# Varying a nanobody against a Nocardia protein

The target was an alanine, arginine and proline rich protein from Nocardia, possibly a single domain of it.

Target sequence: MSLAVRGACARNAPRSSPTAQGFAEKAVRLVLEVADRRRPVDQLRAVAEPMVLAAIRTMLTQNLVPGSGLGSATLTRVRVTPDDAGAAEVFACYQRGPRTLALAGRVEFAKDRWRLVALRLF

Starting nanobody: QLQLVESGGGLVQAGGSLRLSCTASGSTGPMGWFRQGPGKEREFVASINWSGSSTYYADSVKGRFTISRDNAKNTLYLQMNSLKSEDTAVYYCAAVDRRPYWIGVPHWGKGTRVTVSS

Modelled complex:
Amino acid sequence: MSLAVRGACARNAPRSSPTAQGFAEKAVRLVLEVADRRRPVDQLRAVAEPMVLAAIRTMLTQNLVPGSGLGSATLTRVRVTPDDAGAAEVFACYQRGPRTLALAGRVEFAKDRWRLVALRLF
Amino acid sequence: QLQLVESGGGLVQAGGSLRLSCTASGSTGPMGWFRQGPGKEREFVASINWSGSSTYYADSVKGRFTISRDNAKNTLYLQMNSLKSEDTAVYYCAAVDRRPYWIGVPHWGKGTRVTVSS
């Protein structure tokens, strides 16, 4: 059960599938690795809408990634809150050195897959 | 252009409480509080989604601080209890436009100062 979503949203899907929570954790981790320049930005095509990918590319080009001088991000928690049928809000915290940072985003399920459709780094 | 105005900062003794407010000039999406202590970089404190159904806290404040919002008043709150000297900082409100949800620079307020004395 890789991309299936039961009903309008994934609710307490404990075990086998790429749920909104599981997708969001994977997508956020990939974004942070890209923001750390540990992965090519083009790998985000697998998880993010083109507008999100383009914005991350711009942040890297213009050195706008929060806390980039403090070392690599360590993801500590991702919280997913269903919003609409097939959509969820994402909040995550991560550490760079002594600094606690956050991101907010939105994931949507369409055409048999989850996609990151919005992202903000704080 | 969205504007954010913080208020409620001040001098308080350790163990005390303060409530910060941030009024937005219009509707917002997710909002949050950040702080910058003396000689430190700005760090995340707490966030809340538009509906208020999802909140998140930095470990250093969990259990002591409570974030909330009143969308009818376009106002974000931070209730700070059991304050410690390490909570001394300028506290900033941040917000994301309600729509569209694109990546960009968050909107920031000018900050309100909190000083916790021994």
């Amino acid at each position: 059960m890789s991309l299936a979503v039961r009903g309008a949203c994934a609710r307490n899907a404990p075990r086998s599938s790429p749920t909104a929570q599981g997708f969001a954790e994977k997508a956020v981790r990939l974004v942070l690795e890209v923001a750390d320049r540990r992965r090519p930005v083009d790998q985000l095509r697998a998880v993010a809408e083109p507008m999100v990918l383009a914005a991350i590319r711009t942040m890297l080009t213009q050195n706008l990634v929060p806390g980039s001088g403090l070392g690599s991000a360590t993801l500590t928690r991702v919280r997913v809150t269903p919003d609409d049928a097939g959509a969820a809000e994402v909040f995550a915290c991560y550490q760079r050195g002594p600094r606690t940072l956050a991101l907010a985003g939105r994931v949507e399920f369409a055409k048999d897959r989850w996609r990151l459709v919005a992202l903000r780094l704080f | 252009q969205l504007q954010l105005v913080e208020s409620g900062g001040g001098l308080v003794q350790a163990g005390g409480s303060l409530r910060l407010s941030c009024t937005a000039s219009g509707s917002t999406g997710p909002m949050g509080w950040f702080r910058q202590g003396p000689g430190k970089e700005r760090e995340f404190v707490a966030s809340i989604n538009w509906s208020g159904s999802s909140t998140y806290y930095a470990d250093s404040v969990k259990g002591r601080f409570t974030i909330s919002r009143d969308n009818a008043k376009n106002t974000l709150y931070l209730q700070m209890n059991s304050l410690k000297s390490e909570d001394t900082a300028v506290y900033y409100c941040a917000a994301v436009d309600r729509r569209p949800y694109w990546i960009g620079v968050p909107h920031w307020g000018k900050g309100t100062r909190v000083t916790v004395s021994s």

Every complex was predicted, and each effect on binding was estimated from the modelled interface rather than measured. Residues are numbered sequentially along each chain, without an antibody scheme.

The starting nanobody lay across the target's strands. Its framework residue F44 covered target C93 and T100 to A102, while its E41 formed a salt bridge with target R99. Around CDR2, S47, S54 and Y56 met target F91, T81 and R77, respectively. In CDR3, V96 and P106 rested against target R120 and F122.

## Mutant 1

P to I at position 30, in CDR1, was predicted to improve binding greatly. Proline had no consistent partner, whereas isoleucine lay against target F91, probably helping to bury that ring. The pose also shifted, and binder W108 reached target F122. This mutant became the baseline.

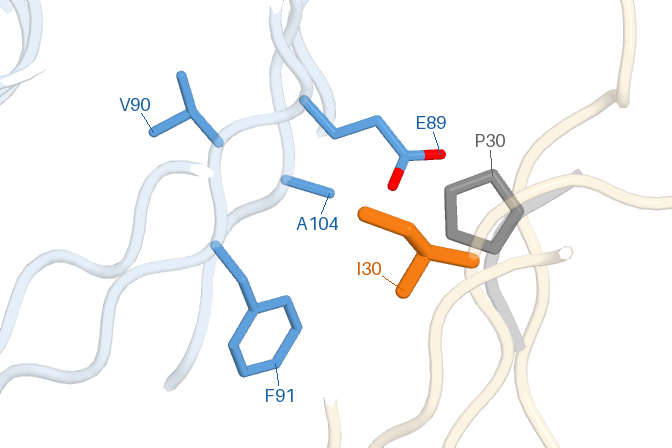
P to I at position 30 near target E89 and F91, with the old side chain gray, the new one orange and target residues blue. Throughout, dashed lines are the polar contacts of just the one model drawn; the text counts only contacts that most of the models share.

## Mutant 2

D to M at position 97, in CDR3, scored below the baseline and was dropped. Aspartate had formed a salt bridge with target R120, while neutral methionine found no lasting contact. The missing charge pair probably contributed, although other contacts also changed.

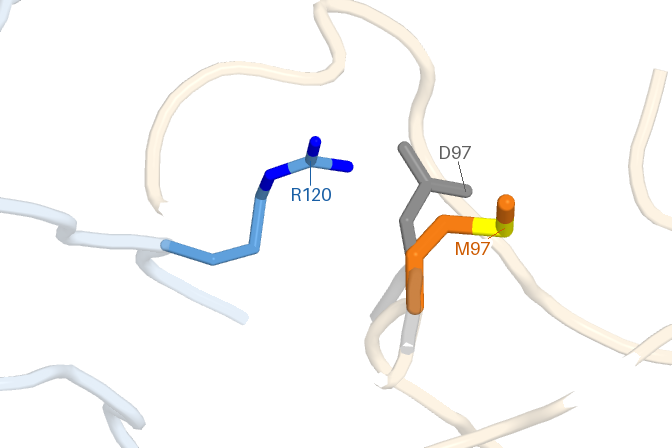
D to M at position 97, beside target R120.

## Mutant 3

S to T at position 47, just before CDR2, brought a large predicted loss. Both residues touched target F91, but binder I30 lost that ring and binder I103 lost its backbone hydrogen bond to target R120. There may have been little room for an extra methyl group. Serine stayed.

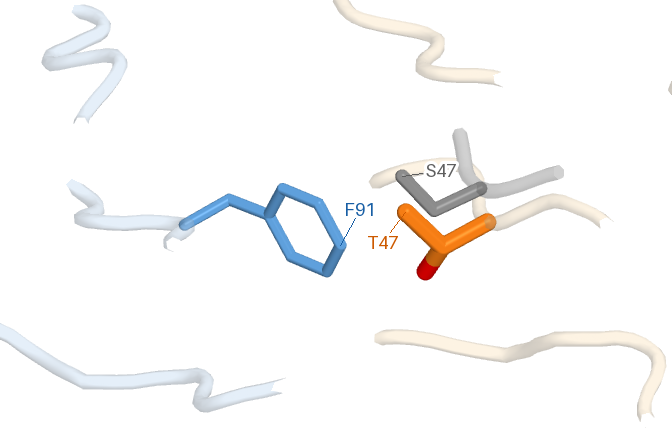
S to T at position 47, beside target F91.

## Mutant 4

Y to H at position 56, just after CDR2, was predicted to impair binding. Tyrosine had spanned target R77, R79, F91 and C93, of which histidine kept only R79 and F91. The smaller, more polar ring seemed to cover these strands less well, and tyrosine was retained.

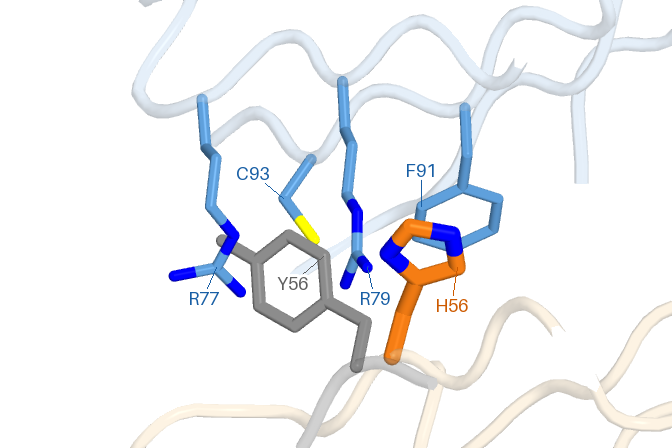
Y to H at position 56, with target R77, R79, F91 and C93.

## Mutant 5

S to R at position 54, in CDR2, scored far below the baseline and was discarded. Serine had hydrogen-bonded to target T81, but the mutant could not be placed reliably. A long, positive side chain may have been unwelcome near target R79.

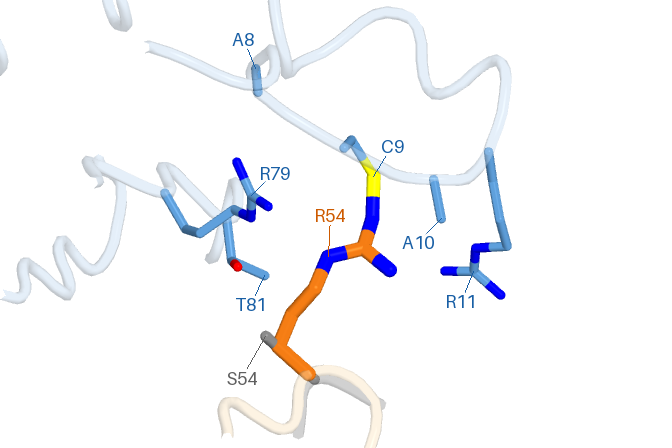
S to R at position 54, with target A8 to R11, R79 and T81.

## Mutant 6

With V to L at position 96, in CDR3, the nanobody was predicted to bind far worse. Valine had nestled against target R120 and F122, and leucine left the binding mode uncertain. Since both are hydrophobic, size or shape was the likely problem. Valine remained.

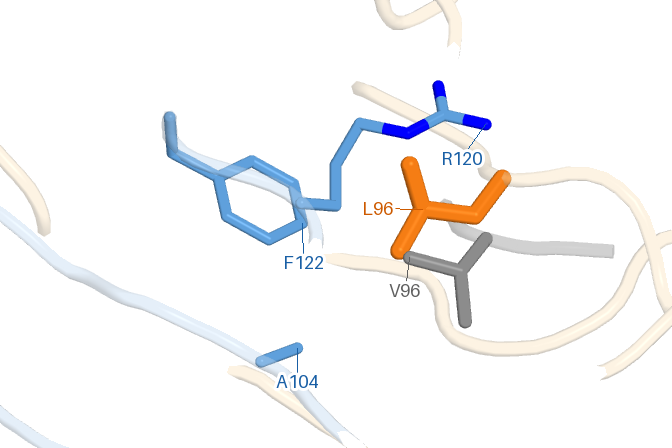
V to L at position 96, with target A104, R120 and F122.

## Mutant 7

T to D at position 55 and G to Y at position 104 together gave a predicted loss, and neither was kept. Binder T55 had made a backbone hydrogen bond to target R79, which aspartate only grazed. The glycine's backbone bond to target R120 gave way to tyrosine packing against target A104, G105, A118 and R120, while binder W102 lost target A104 and G105. Tyrosine may have displaced the tryptophan, but neither mutation was tested alone.

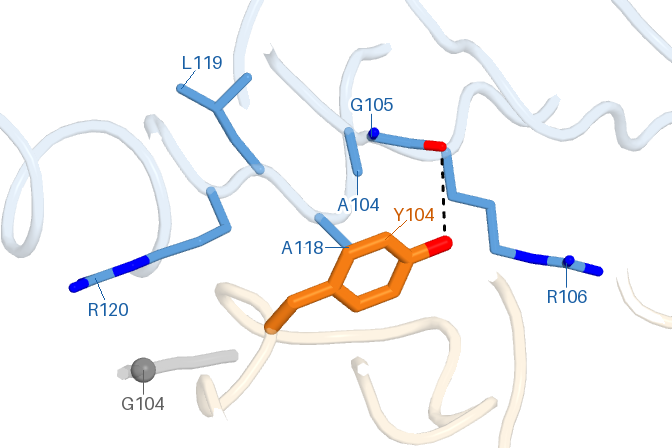
G to Y at position 104 near target A104, G105, A118 and R120, with the old binder laid onto the new pose.

## Mutant 8

N to S at position 49, in CDR2, with V to I at position 105, in CDR3, scored above the baseline. Position 49 traded a hydrogen bond to target E89 for contact with target T81. Isoleucine merely brushed target R120, to which valine's backbone had bonded. Elsewhere, binder W50 gained a backbone hydrogen bond to target E89, and binder R98 formed a salt bridge with target D83, despite nearing the positive target R106. The benefit may therefore have been indirect. Both mutations entered the baseline.

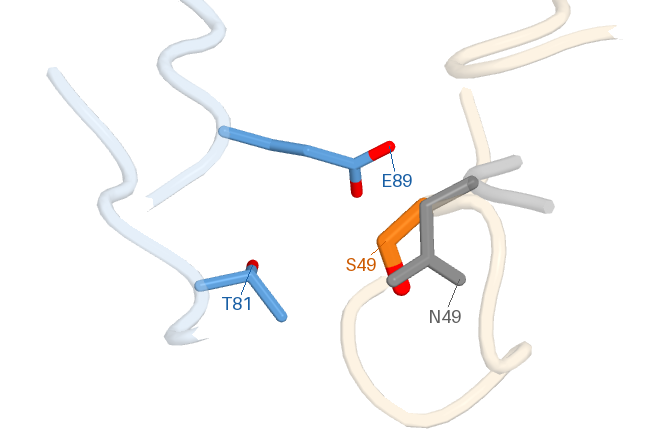
N to S at position 49, with target T81 and E89.

## Mutant 9

S to E at position 47 was predicted to impair binding severely and was set aside. Serine had sat against target F91, and no dependable complex emerged with glutamate. Burying a larger, charged group beside that ring would plausibly be costly.

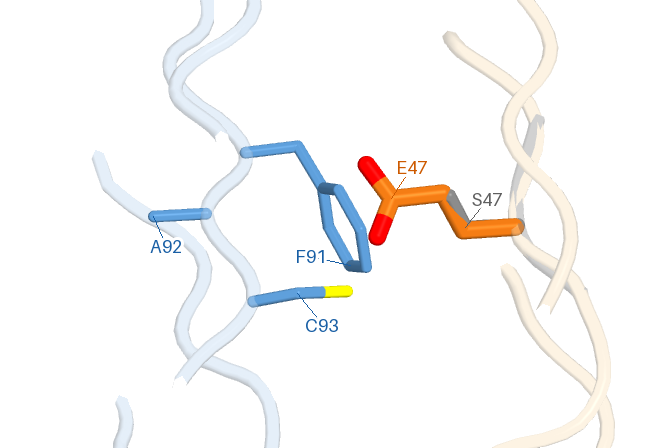
S to E at position 47 near target F91, A92 and C93, with the mutant laid onto the earlier pose.

## Mutant 10

S to T at position 47, now on the updated baseline, scored far below it. Threonine preserved the contact with target F91, and binder W102 added one with target L119, so the contacts did not explain the result. Serine was kept again.

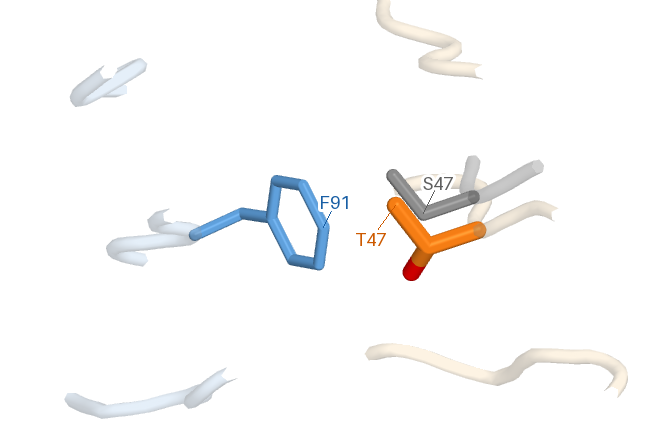
S to T at position 47, next to target F91.

## Mutant 11

Y to N at position 101, in CDR3, left predicted binding essentially unchanged. Tyrosine had touched target A118, while asparagine had no regular partner, suggesting that this contact contributed little. The baseline kept its tyrosine.

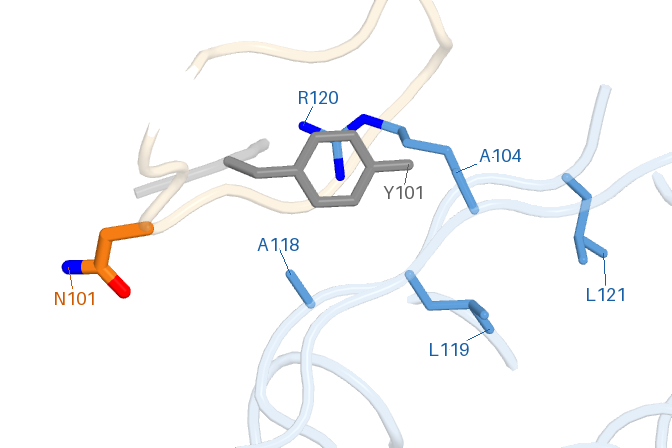
Y to N at position 101, with target A104 and A118 to L121.

## Mutant 12

S back to N at position 49, combined with V to Y at position 96, produced a large predicted loss. Asparagine gave up target T81 and regained its hydrogen bond to target E89. Tyrosine kept valine's partners and bonded to the backbone of target L121. However, the pose moved, and binder I30 and W50 both lost target E89. Neither mutation was carried forward.

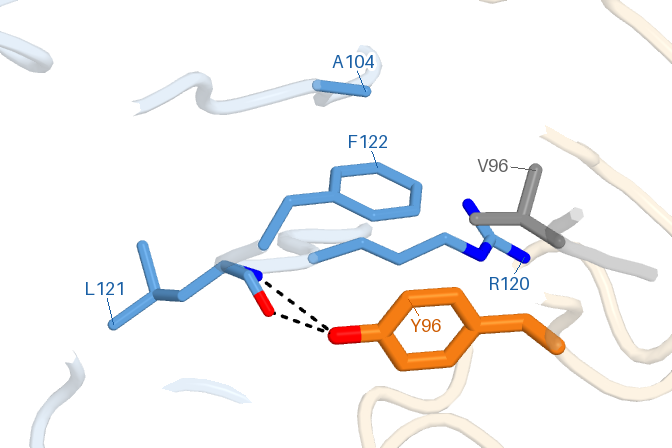
V to Y at position 96, with target A104, R120, L121 and F122.

## Mutant 13

V to Y at position 96 alone was also predicted to bind far worse and was dropped. Tyrosine again met target R120 and F122 and bonded to target L121, but the pose shifted, separating binder I30, F34 and S49 from target E89, A102 and T81, respectively. The new hydrogen bond apparently could not repay the cost of accommodating a bulky ring.

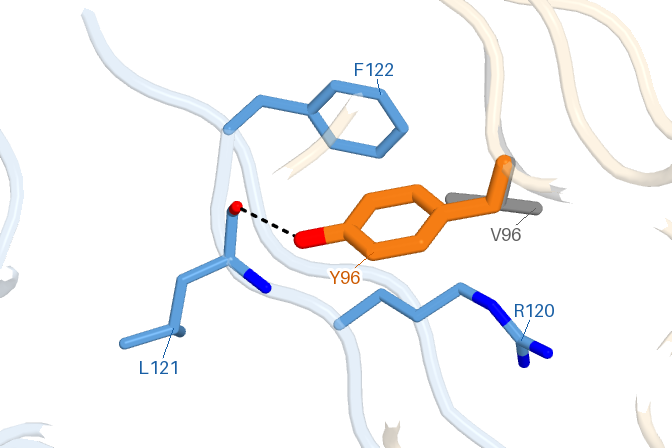
V to Y at position 96 near target R120, L121 and F122, with the old binder laid onto the new pose.

## Mutant 14

D to E at position 97 gave a large predicted gain. The salt bridge with target R120 persisted, binder A95 added a backbone hydrogen bond to that arginine, and binder W102 settled against target A104 and G105. Binder S54 lost its hydrogen bond to target T81. Glutamate's extra methylene may have let the loop seat better while keeping the charges paired. This became the baseline.

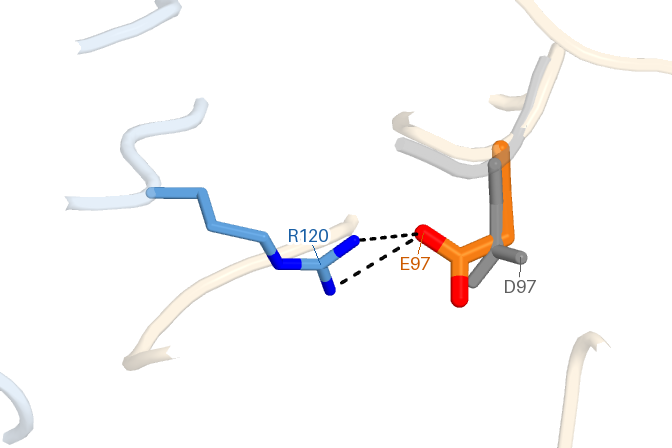
D to E at position 97, beside target R120.

## Mutant 15

V to I at position 96 scored far below the baseline and was not kept. Isoleucine retained target R120 and F122 and also reached target A104, but binder I103 lost its backbone hydrogen bond to target R120. Even one extra carbon seemed to disturb the loop.

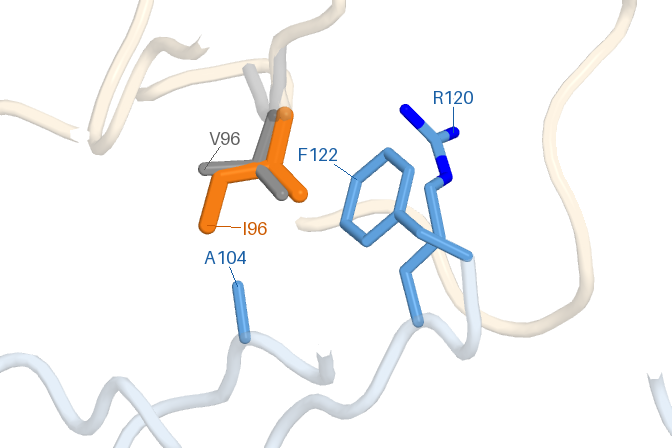
V to I at position 96, with target A104, R120 and F122.

## Mutant 16

V to D at position 96 was predicted to impair binding greatly, and no trustworthy pose was found. Although target R120 offered a positive charge, aspartate probably could not replace valine's nonpolar packing against it and target F122. The baseline stood.

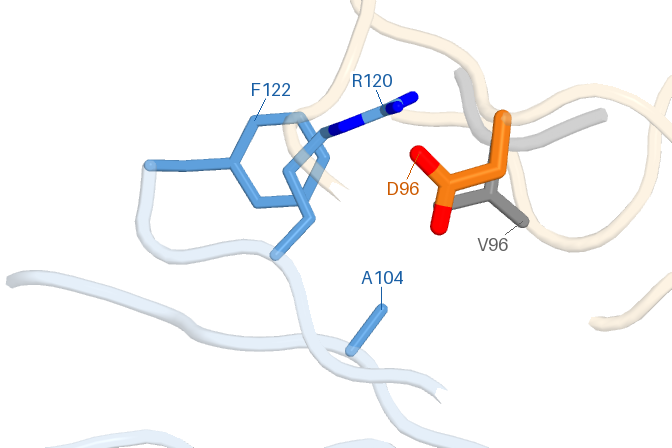
V to D at position 96 near target A104, R120 and F122, with the mutant laid onto the earlier pose.

## Mutant 17

I back to V at position 105 was predicted to bind worse. In this baseline, isoleucine reached target M59 and L64, whereas valine reached only L64. Binder G104 also lost its backbone pairing with target L119 and L121. The longer side chain likely helped anchor this stretch of CDR3, and it was retained.

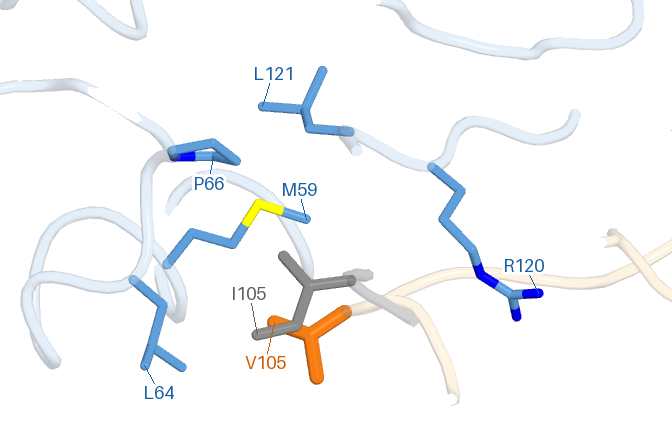
I to V at position 105, with target M59, L64, P66, R120 and L121.

## Mutant 18

I back to P at position 30, together with R to F at position 98, brought a large predicted loss and was discarded. Isoleucine had lain against target E89 and F91, and arginine had paired with target D83. The mutant had no reliable placement, and the share of each mutation could not be separated.

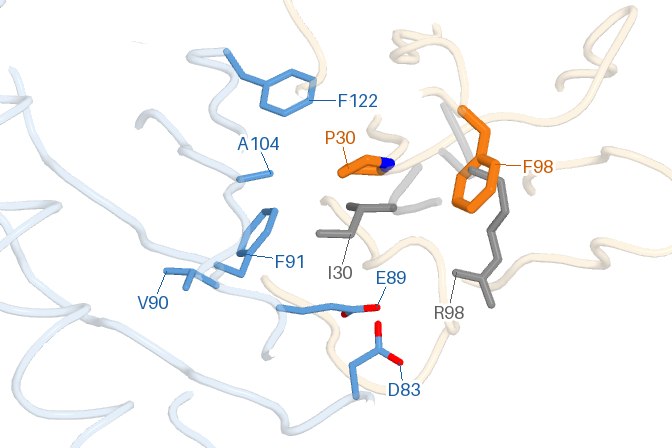
I to P at position 30 and R to F at position 98, with target D83, E89, F91 and F122.

## The best design and what the target favors

Mutant 14 was the best design and was predicted to bind far better than the start. It carried P to I at position 30, N to S at position 49, D to E at position 97 and V to I at position 105.

Final nanobody: QLQLVESGGGLVQAGGSLRLSCTASGSTGIMGWFRQGPGKEREFVASISWSGSSTYYADSVKGRFTISRDNAKNTLYLQMNSLKSEDTAVYYCAAVERRPYWIGIPHWGKGTRVTVSS

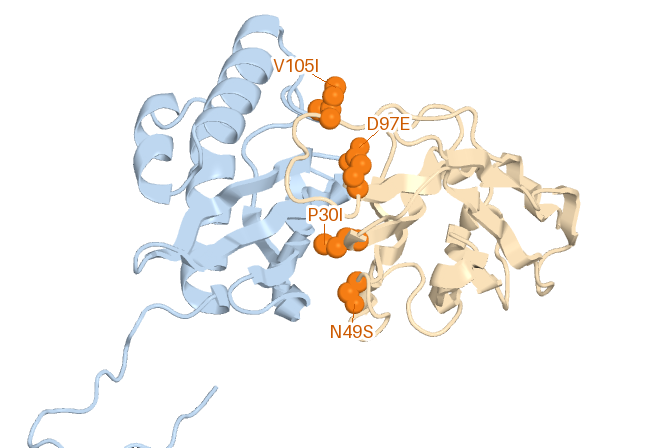
The final complex, with the target pale blue, the binder pale orange and side chains that differ from the start as orange spheres.

The predictions favored covering target F91 with a hydrophobic isoleucine at binder position 30, a small serine at 47 and a broad tyrosine at 56, alongside the unvaried framework residue F44. Around target R120 and F122, they favored a compact valine at 96 and an acid at 97, preferably glutamate. Isoleucine at 105 suited target M59 and L64, while binder W102 and G104 paired with the target's backbone. Serine at 49 was never tested alone, and tyrosine at 101 appeared dispensable.

The predictions argued against larger or charged residues at 47 and 96, arginine at 54, histidine at 56 and removing the charge at 97. Above all, they disfavored added bulk that disturbed the backbone hydrogen bonds between CDR3 and target L119 to L121.